Mutating a nanobody against a Microbulbifer immunity protein

The target is a contact-dependent growth inhibition system immunity protein from Microbulbifer.

Target sequence: MNKKYPALFNLLAGSFYQCWYEYDHRSSDEILYDSISQSTDEEIFLALKEVEKIISSAGSDADFGKILGRDIGCNYNPSDDGLSNLDWLLKVKRVLEERRKENGQVHK

Starting nanobody, numbered sequentially along the chain: EVKLVESGGGLVQPGGSLRLSCAASGSISSFVEMGWYRQTPGKQRDLVADIFSDGSTIYGDSVKGRFTISRDNTKNTVYLQMNSLKPEDTAVYYCYGPSRGFRFYWGQGTQVTVSS

In silico complex, binder last:
């Protein structure tokens, strides 16, 4: 069965697994950055297109939460850090954009 | 190596204001984002405010409308203006930021105490 957001699933579901906060002492930002830093240029590009599609969809913050949990399989709840689901998705988009810039600036 | 140094914490009465500073030892243009987390004893850490290299900002729901994050690239410093402070804002405030290359840097924290 195809995932609705396969690139975001691959990026987020394993890193934010069920009960991750009980076993991973890093902040959610550290986990997010680590996952993105290990992704290929193609994975980043596809994830960015998916997150842009989600953000541009008209919906409530609860709808974004359902997308994160149900469609992407992400077990991180942004409200645990005091964020709305939309605000966290915007952060994900920004980090993906920055990663693309870094991939164009090969290690020197 | 980049270091982040917070300042500006202290004791303030409810309704008061404080301005936190986070000075970077290198150029903050090398950071993807910079921001502030806070933590009270026995509780999870909350995102307070975040500012990206393009100037866009994110605020935690509990501080929206009361706190303002800003940056001064010429001083390599990020500021958090905290207005209308409440006892619930009492916490250690940590400056943080991932650099390009995605290496994470944390300050040592500065105490903010809001009490009469």
């Amino acid at each position: 069965m195809n995932k609705k957001y396969p690139a975001l699933f691959n990026l987020l579901a394993g890193s934010f697994y069920q009960c991750w906060y009980e076993y991973d002492h890093r902040s959610s930002d550290e986990i997010l950055y680590d996952s993105i830093s290990q992704s290929t240029d193609e994975e980043i590009f596809l994830a960015l297109k998916e997150v842009e599609k989600i953000i541009s969809s008209a919906g409530s913050d609860a709808d974004f939460g359902k997308i994160l949990g149900r469609d992407i399989g992400c077990n991180y709840n942004p409200s645990d850090d005091g964020l709305s689901n939309l605000d966290w998705l915007l952060k994900v988009k920004r980090v993906l954009e920055e990663r693309r810039k870094e991939n164009g600036q090969v290690h020197k | 190596e980049v270091k982040l140094v917070e300042s500006g914490g202290g004791l303030v009465q409810p309704g008061g204001s404080l301005r936190l500073s986070c000075a970077a030892s290198g150029s903050i243009s090398s950071f993807v984002e910079m921001g502030w987390y806070r933590q009270t004893p026995g509780k999870q850490r909350d995102l307070v405010a975040d500012i990206f290299s393009d100037g866009s900002t994110i605020y935690g729901d509990s501080v929206k409308g009361r706190f303002t994050i800003s940056r001064d690239n010429t001083k390599n410093t990020v500021y958090l203006q905290m207005n209308s402070l409440k006892p619930e804002d009492t916490a250690v405030y940590y400056c943080y930021g991932p650099s390009r290359g995605f290496r994470f840097y944390w300050g040592q924290g500065t105490q903010v105490t809001v009490s009469s």

Every structure here is predicted, and every verdict on binding comes from scoring the modelled interface, not from a measurement.

What does Pro98Leu do in the nanobody's CDR3? Computed binding goes down. Pro98 rests against the target's Tyr33, and with leucine there the nanobody can no longer be placed reliably. Proline restrains the backbone, so it may shape the loop as well as supply a contact. The starting design remains the running best.

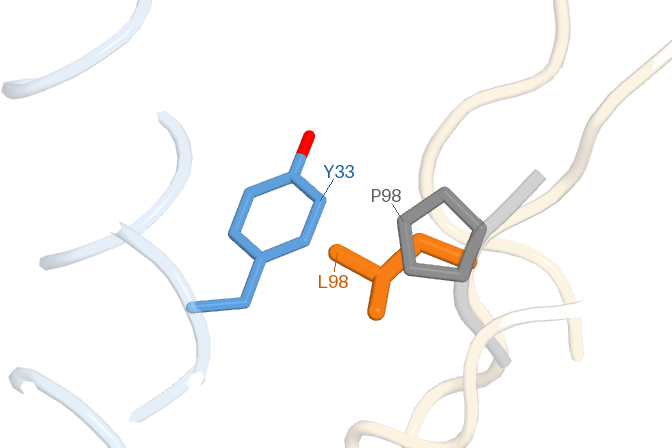
Pro98Leu beside the target's Tyr33, with the old side chain in gray, the new one in orange and the target residue in blue. Only one of the repeated predictions is pictured each time, with dashes for its possible hydrogen bonds; a bond that most other predictions lack is treated as absent in the text.

How about Phe102Ile with Phe104Leu, further along CDR3? This mutant ranks worse and is dropped. Phe102 lies across the target's Tyr33, Ile36, Ser37, Val95, Arg99 and Glu102, while Phe104 covers its Asp29, Glu30 and Tyr33. The smaller replacements may fill these helical surfaces less well, but their placement is uncertain and neither can be blamed alone.

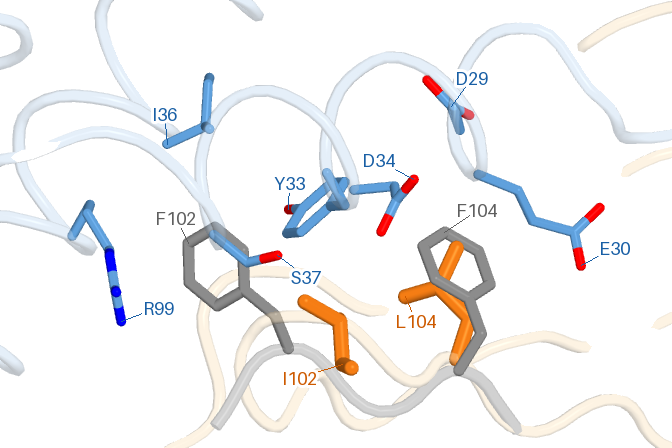
Phe102Ile and Phe104Leu laid onto the earlier pose, near target residues including Asp29, Tyr33, Ile36 and Arg99.

What happens with Pro98Met? Predicted affinity is lower than for the starting design, and no dependable binding arrangement emerges. Methionine is more flexible than leucine, yet it does not replace the proline next to the target's Tyr33 either. Hydrophobic character alone seems insufficient here, and Pro98 stays.

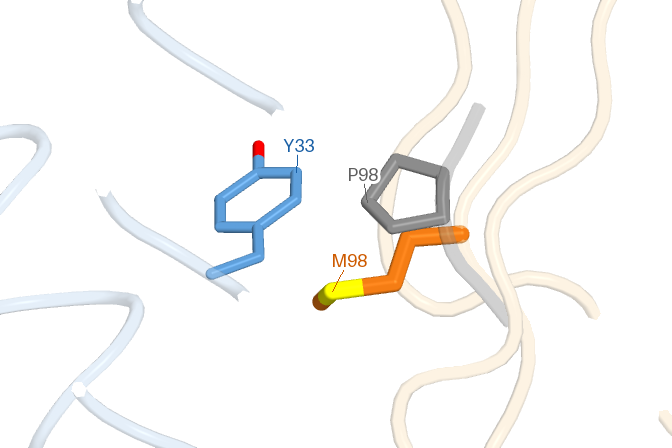
Pro98Met next to the target's Tyr33.

And Val32Ile, in CDR1? It is expected to help, and it becomes the running best. Isoleucine adds one carbon to a branched side chain and meets the same target residues as valine, Tyr33 and Glu98. Meanwhile the nanobody's Arg100 loses its contact with the target's Glu102, so the contacts offer no clear reason for the gain.

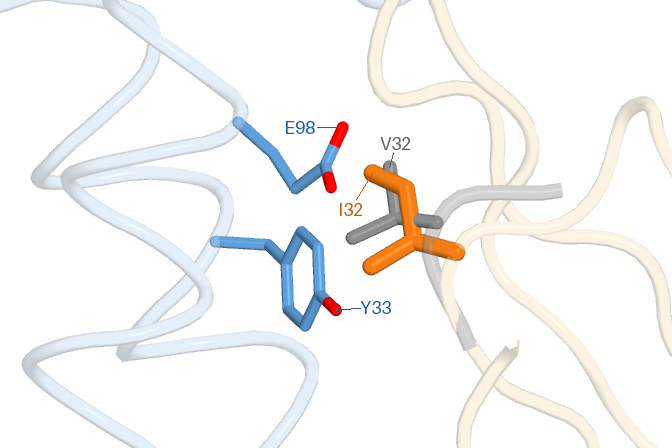
Val32Ile with the target's Tyr33 and Glu98.

What comes of combining Phe52Arg, Pro98Ile and Arg103Asn? Computed binding goes down sharply, and none is kept. Phe52, in CDR2, leans on the target's Lys91 and Arg94, where an arginine could meet charge repulsion. The mutant also loses Pro98, whereas Arg103 has no lasting target contact to lose. Without a trustworthy model of the complex, the causes remain guesses.

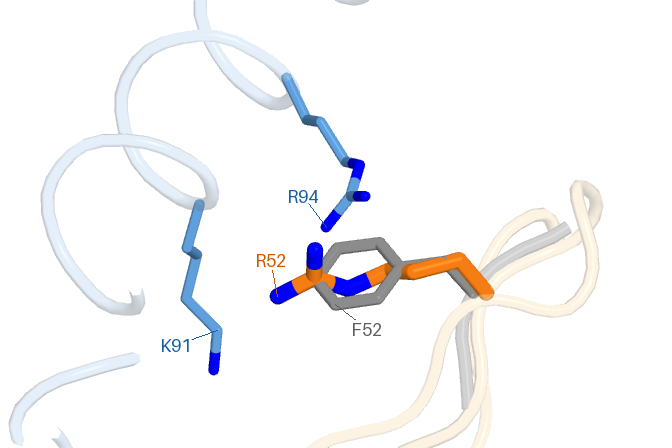
Phe52Arg laid onto the earlier pose, beside the target's Lys91 and Arg94.

What does Phe104Leu do on its own? It is far inferior by the score, and the running best stands. Once the ring lying against the target's Asp29, Glu30 and Tyr33 is gone, the prediction settles on no clear docking. In this version of the nanobody, leucine cannot stand in for the broader aromatic side chain.

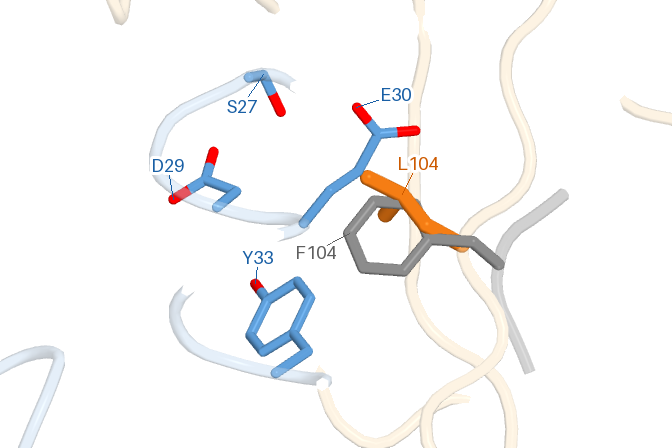
Phe104Leu among the target's Ser27, Asp29, Glu30 and Tyr33.

What if Tyr59Trp accompanies Phe104Leu? The pair ranks far worse than the running best and is set aside. Tyr59, in CDR2, only grazes the target's Gly82 and Leu83. The mutant's position on the target is again unresolved, so a larger ring at this edge evidently does not offset the change at 104.

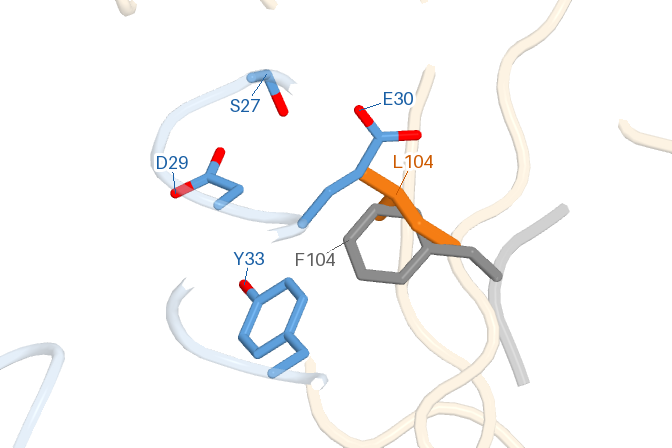
Phe104Leu in the double mutant, with the target's Ser27, Asp29, Glu30 and Tyr33.

How does Tyr59Trp fare with Arg103Ile? Predicted affinity is higher, and both join the running best. Trp59 only brushes the target's Gly82 and Asp87, and residue 103 has no persistent partner before or after, so the benefit may be indirect.

In the nanobody's framework, Arg45 now meets the target's Ser27, and Leu47 regains a backbone hydrogen bond to the target's Asp81 seen in the starting design. In CDR2, Phe52 parts from the target's Lys91, and Ile58 from its Leu83.

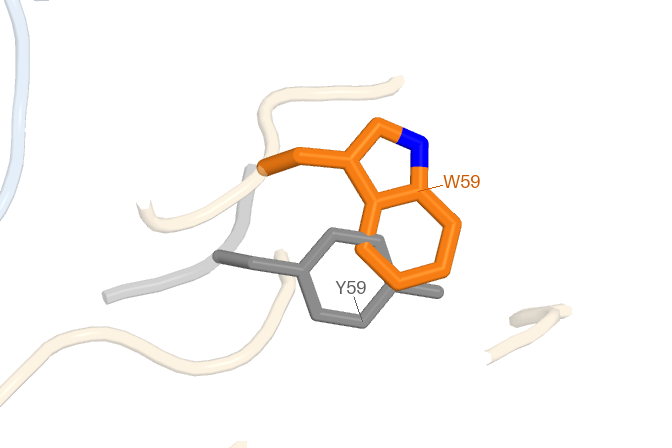
Tyr59Trp, with no target residue near enough to be drawn.

What about Ile32Val together with Glu33Ala in CDR1? The combination is expected to hurt badly, leaves the docking in doubt, and is discarded. Residue 32 returns to its smaller original side chain. Alanine removes the means by which the nanobody's Glu33 hydrogen-bonds to the target's Tyr33 and forms a salt bridge with its Lys91, which may matter in this setting.

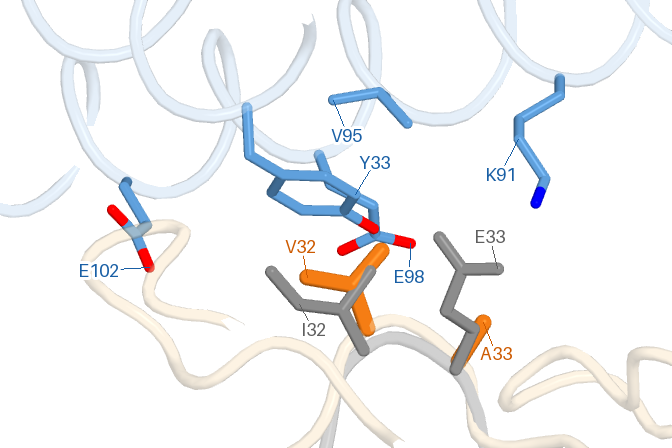
Ile32Val and Glu33Ala laid onto the earlier pose, with the target's Tyr33, Lys91, Val95, Glu98 and Glu102.

And Ile32Val, Glu33Ala and Phe104Leu all at once? Computed binding goes far down, so the running best is unchanged. All three original side chains touch the target's Tyr33, and all three become smaller. That could leave the tyrosine poorly enclosed, though the predicted complex is too uncertain to show it.

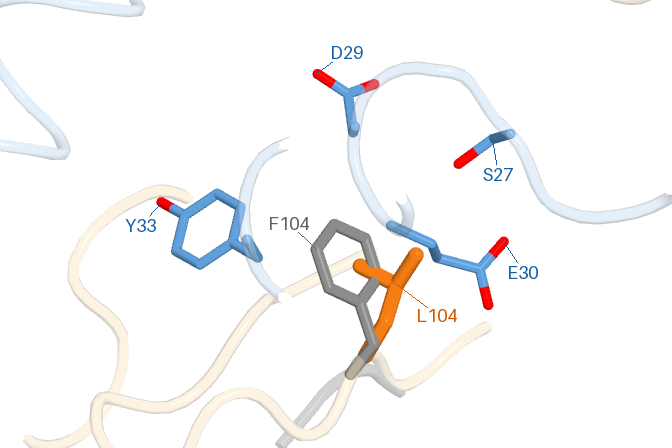
Phe104Leu from the triple mutant, laid onto the earlier pose by the target's Ser27, Asp29, Glu30 and Tyr33.

How does CDR2 respond to Phe52Tyr and Ile58Val? Predicted affinity is much lower, and both are rejected. Phe52 sits against the target's Arg94, and Ile58 against its Asp87 and Lys91. Adding a hydroxyl to one and trimming a carbon from the other leaves no convincing fit. This patch may be sensitive to shape, although either mutation could be responsible.

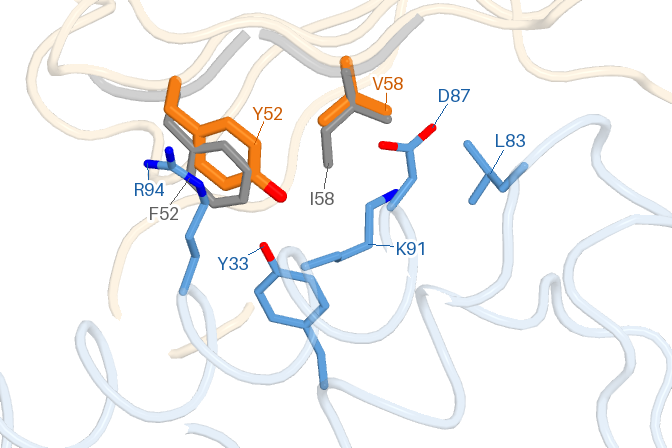
Phe52Tyr and Ile58Val with the target's Tyr33, Leu83, Asp87, Lys91 and Arg94.

What follows from Ile32Val with Ser99Asp? The mutant ranks about the same and is not adopted. Valine keeps the contacts with the target's Tyr33 and Glu98, and CDR3 residue 99 has no stable partner as either serine or aspartate.

Elsewhere, the nanobody's Gly101 and Phe102 let go of the target's Glu102, and Arg45 leaves the target's Ser27. The nanobody's Asp50 and Asp61 approach like charges on the target, Asp29 and Asp87 respectively. These shifts look unfavorable but carry no evident net cost.

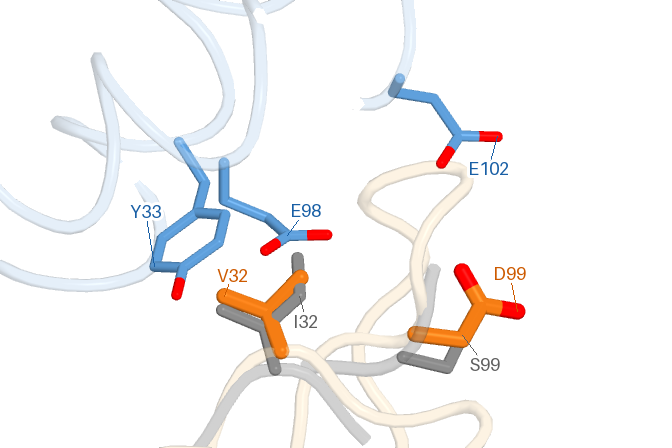
Ile32Val and Ser99Asp with the target's Tyr33, Glu98 and Glu102.

What if Ser99Asp is paired with Glu33Ala? Computed binding goes up, making this the running best. Ala33 gives up the glutamate's bonds to the target's Tyr33 and Lys91 and hardly reaches the tyrosine, while Asp99 still has no regular partner. The nanobody's Phe52 gains contact with the target's Val95, and Ser53 forms a hydrogen bond to the target's Glu98.

As in the previous mutant, Gly101 and Phe102 release the target's Glu102, and Asp50 nears the target's Asp29. A small residue at 33 may let CDR2 settle differently, but the earlier Glu33Ala mutants suggest that this depends on the accompanying residues.

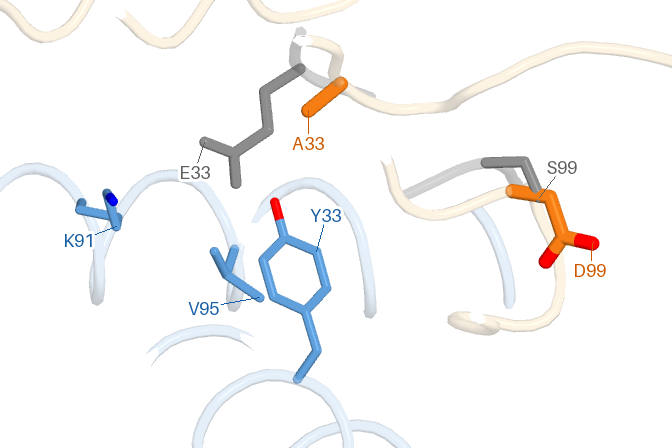
Glu33Ala and Ser99Asp with the target's Tyr33, Lys91 and Val95.

Where do Ala33Asp, Asp50Asn and Phe102Met lead? The result is far inferior by the score and is not kept. Asp33 gains a hydrogen bond to the target's Tyr33, and the nanobody's Tyr96 gains one to the target's Lys91. However, neutral Asn50 loses CDR2's salt bridge to that lysine, and Met102 retains the target's Tyr33, Ser37 and Arg99 but misses its hydrophobic Ile36 and Val95. Either loss might outweigh the new bonds.

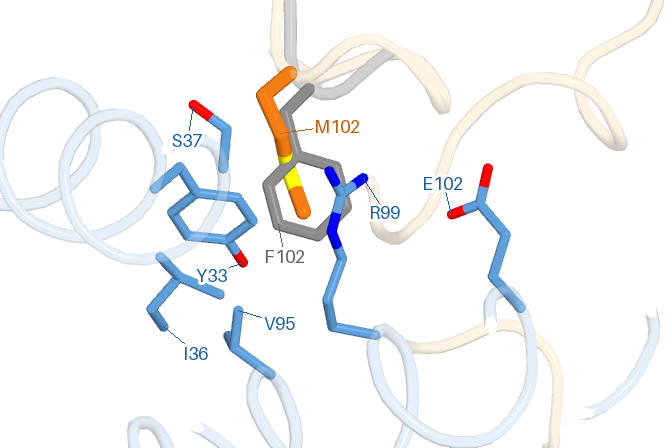
Phe102Met among the target's Tyr33, Ile36, Ser37, Val95, Arg99 and Glu102.

What is the effect of Tyr96Leu, at the start of CDR3? It is expected to hurt, so tyrosine stays. Tyr96 lightly touches the target's Asp29 and Lys91, whereas the shorter leucine has no hydroxyl and skims only Asp29. The nanobody's Phe52 also loses the target's Val95, although Ser53 adds a backbone hydrogen bond to the target's Glu98. A polar tip probably suits the charged surroundings of position 96.

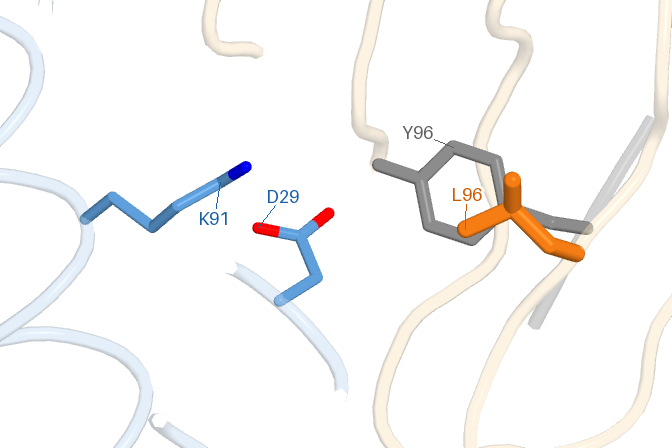
Tyr96Leu with the target's Asp29 and Lys91.

How does Phe102Asp compare? It ranks far worse than the running best, which stays as it is. The ring spans the target's Tyr33, Ile36, Ser37, Val95 and Arg99, and with aspartate no credible complex is predicted. A short, charged group is presumably costly to bury against this largely nonpolar patch.

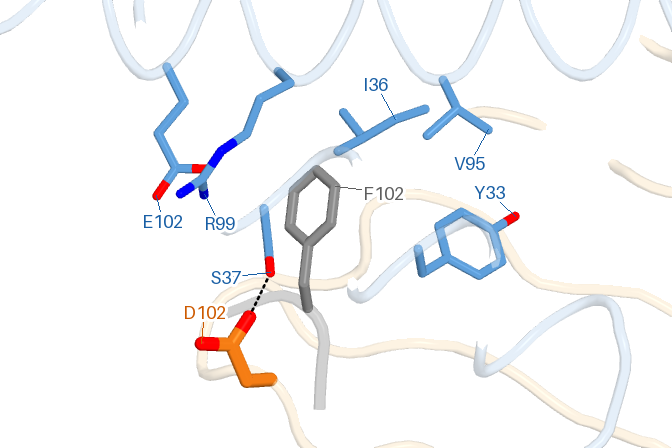
Phe102Asp with the target's Tyr33, Ile36, Ser37, Val95, Arg99 and Glu102.

What do Ile32Val, Arg100Lys and Phe104Leu do together? Predicted affinity is higher, and all three enter the running best. Val32 keeps the target's Glu98 and exchanges its Tyr33 for its Glu102. Lys100 also lies against Glu102, without the salt bridge that arginine makes in the preceding design. Leu104 covers the target's Asp29, Glu30 and Tyr33, just as phenylalanine does.

The nanobody's Ser53, Ser56 and Tyr96 add contacts with the target's Glu98, Arg94 and Asp29 respectively. Asp50 no longer crowds the target's Asp29, while Asp54 loses a salt bridge to the target's Arg94. This mutant differs from the poorly ranked Ile32Val, Glu33Ala and Phe104Leu triple only by Ser99Asp and Arg100Lys, which suggests that one or both help CDR3 accommodate the smaller side chains.

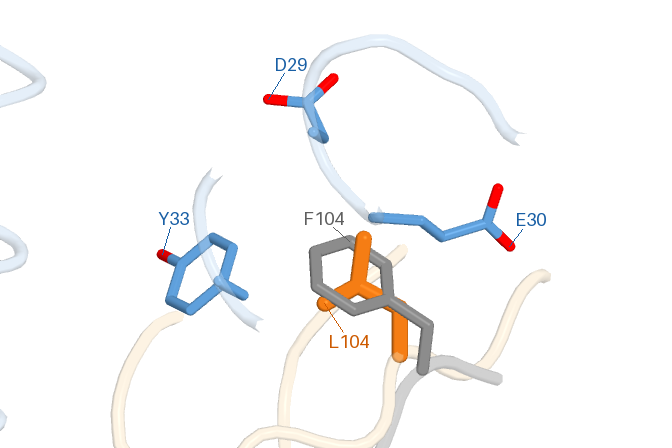
Phe104Leu against the target's Asp29, Glu30 and Tyr33.

What about Asp54Tyr, Ile58Gly and Phe102Asn? Computed binding goes down steeply, and the set is dropped. Asp54 is only marginally in touch with the target's Glu98 and Lys101. Glycine, though, removes the side chain resting on the target's Leu90 and Lys91, and asparagine puts a small polar group in place of the Phe102 ring. Lost hydrophobic packing is a plausible cause, but the mutant cannot be positioned with confidence.

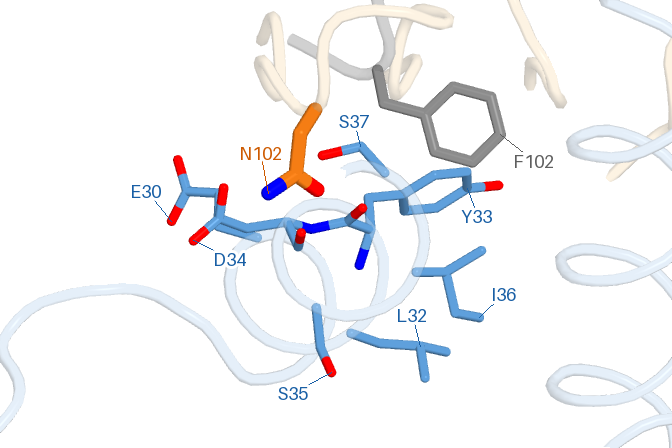
Phe102Asn laid onto the earlier pose, near target residues including Tyr33, Ile36 and Ser37.

How do Ser56Asp and Leu104Gly fare? They rank far worse, yield no well-defined complex, and are not carried forward. Ser56 hydrogen-bonds to the target's Arg94, which an aspartate could in principle pair with too. Glycine strips away the packing against the target's Asp29, Glu30 and Tyr33 and may loosen CDR3, but the two effects cannot be separated.

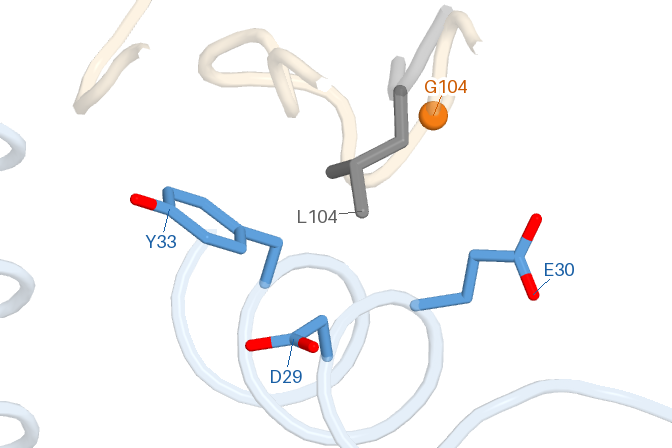
Leu104Gly laid onto the earlier pose, beside the target's Asp29, Glu30 and Tyr33.

The best design overall carries Glu33Ala, Tyr59Trp, Ser99Asp, Arg100Lys, Arg103Ile and Phe104Leu, with residue 32 back at valine. It ranks far better than the start, and its interface is predicted with confidence.

Final sequence: EVKLVESGGGLVQPGGSLRLSCAASGSISSFVAMGWYRQTPGKQRDLVADIFSDGSTIWGDSVKGRFTISRDNTKNTVYLQMNSLKPEDTAVYYCYGPDKGFILYWGQGTQVTVSS

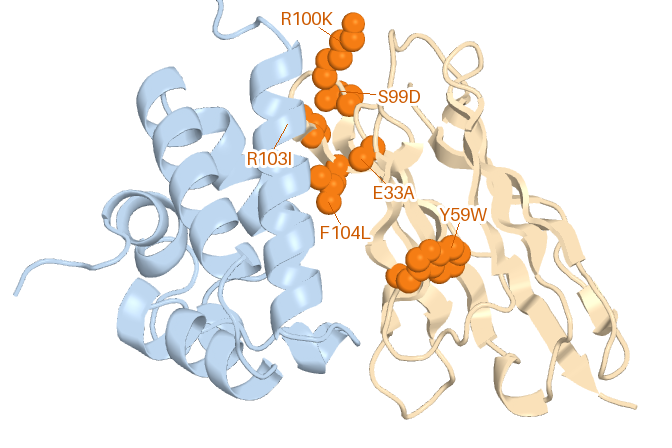
The whole final complex, with the target in pale blue, the nanobody in pale orange and the side chains that differ from the start as orange spheres.

Against this target, the predictions favor a CDR3 that gathers hydrophobic side chains around the target's Tyr33. That means proline at 98 and phenylalanine at 102, whose ring also reaches the target's Ile36 and Val95. Position 104 calls for a sizeable nonpolar residue, with leucine succeeding only in the design that also has Val32, Ala33, Asp99 and Lys100. Tyrosine is preferred to leucine at 96, where it ends up touching the target's Asp29 and hydrogen-bonding to its Lys91.

Along the target helix bearing Leu90, Lys91, Arg94 and Glu98, the favored CDR2 offers Asp50 for a salt bridge, Phe52 and Ile58 for packing, and Ser53 and Ser56 for hydrogen bonds. The framework's Tyr37, Arg45 and Leu47 engage the target around Asp29 and Asp81, although no mutant tests them.

The predictions disfavor replacing Pro98 or putting aspartate at 102, and every combination that alters Asp50, Phe52, Ile58 or Phe102, or puts glycine at 104, ranks worse. They also favor judging mutations in context, since Glu33Ala and Phe104Leu each appear both in heavy computed losses and in the best design.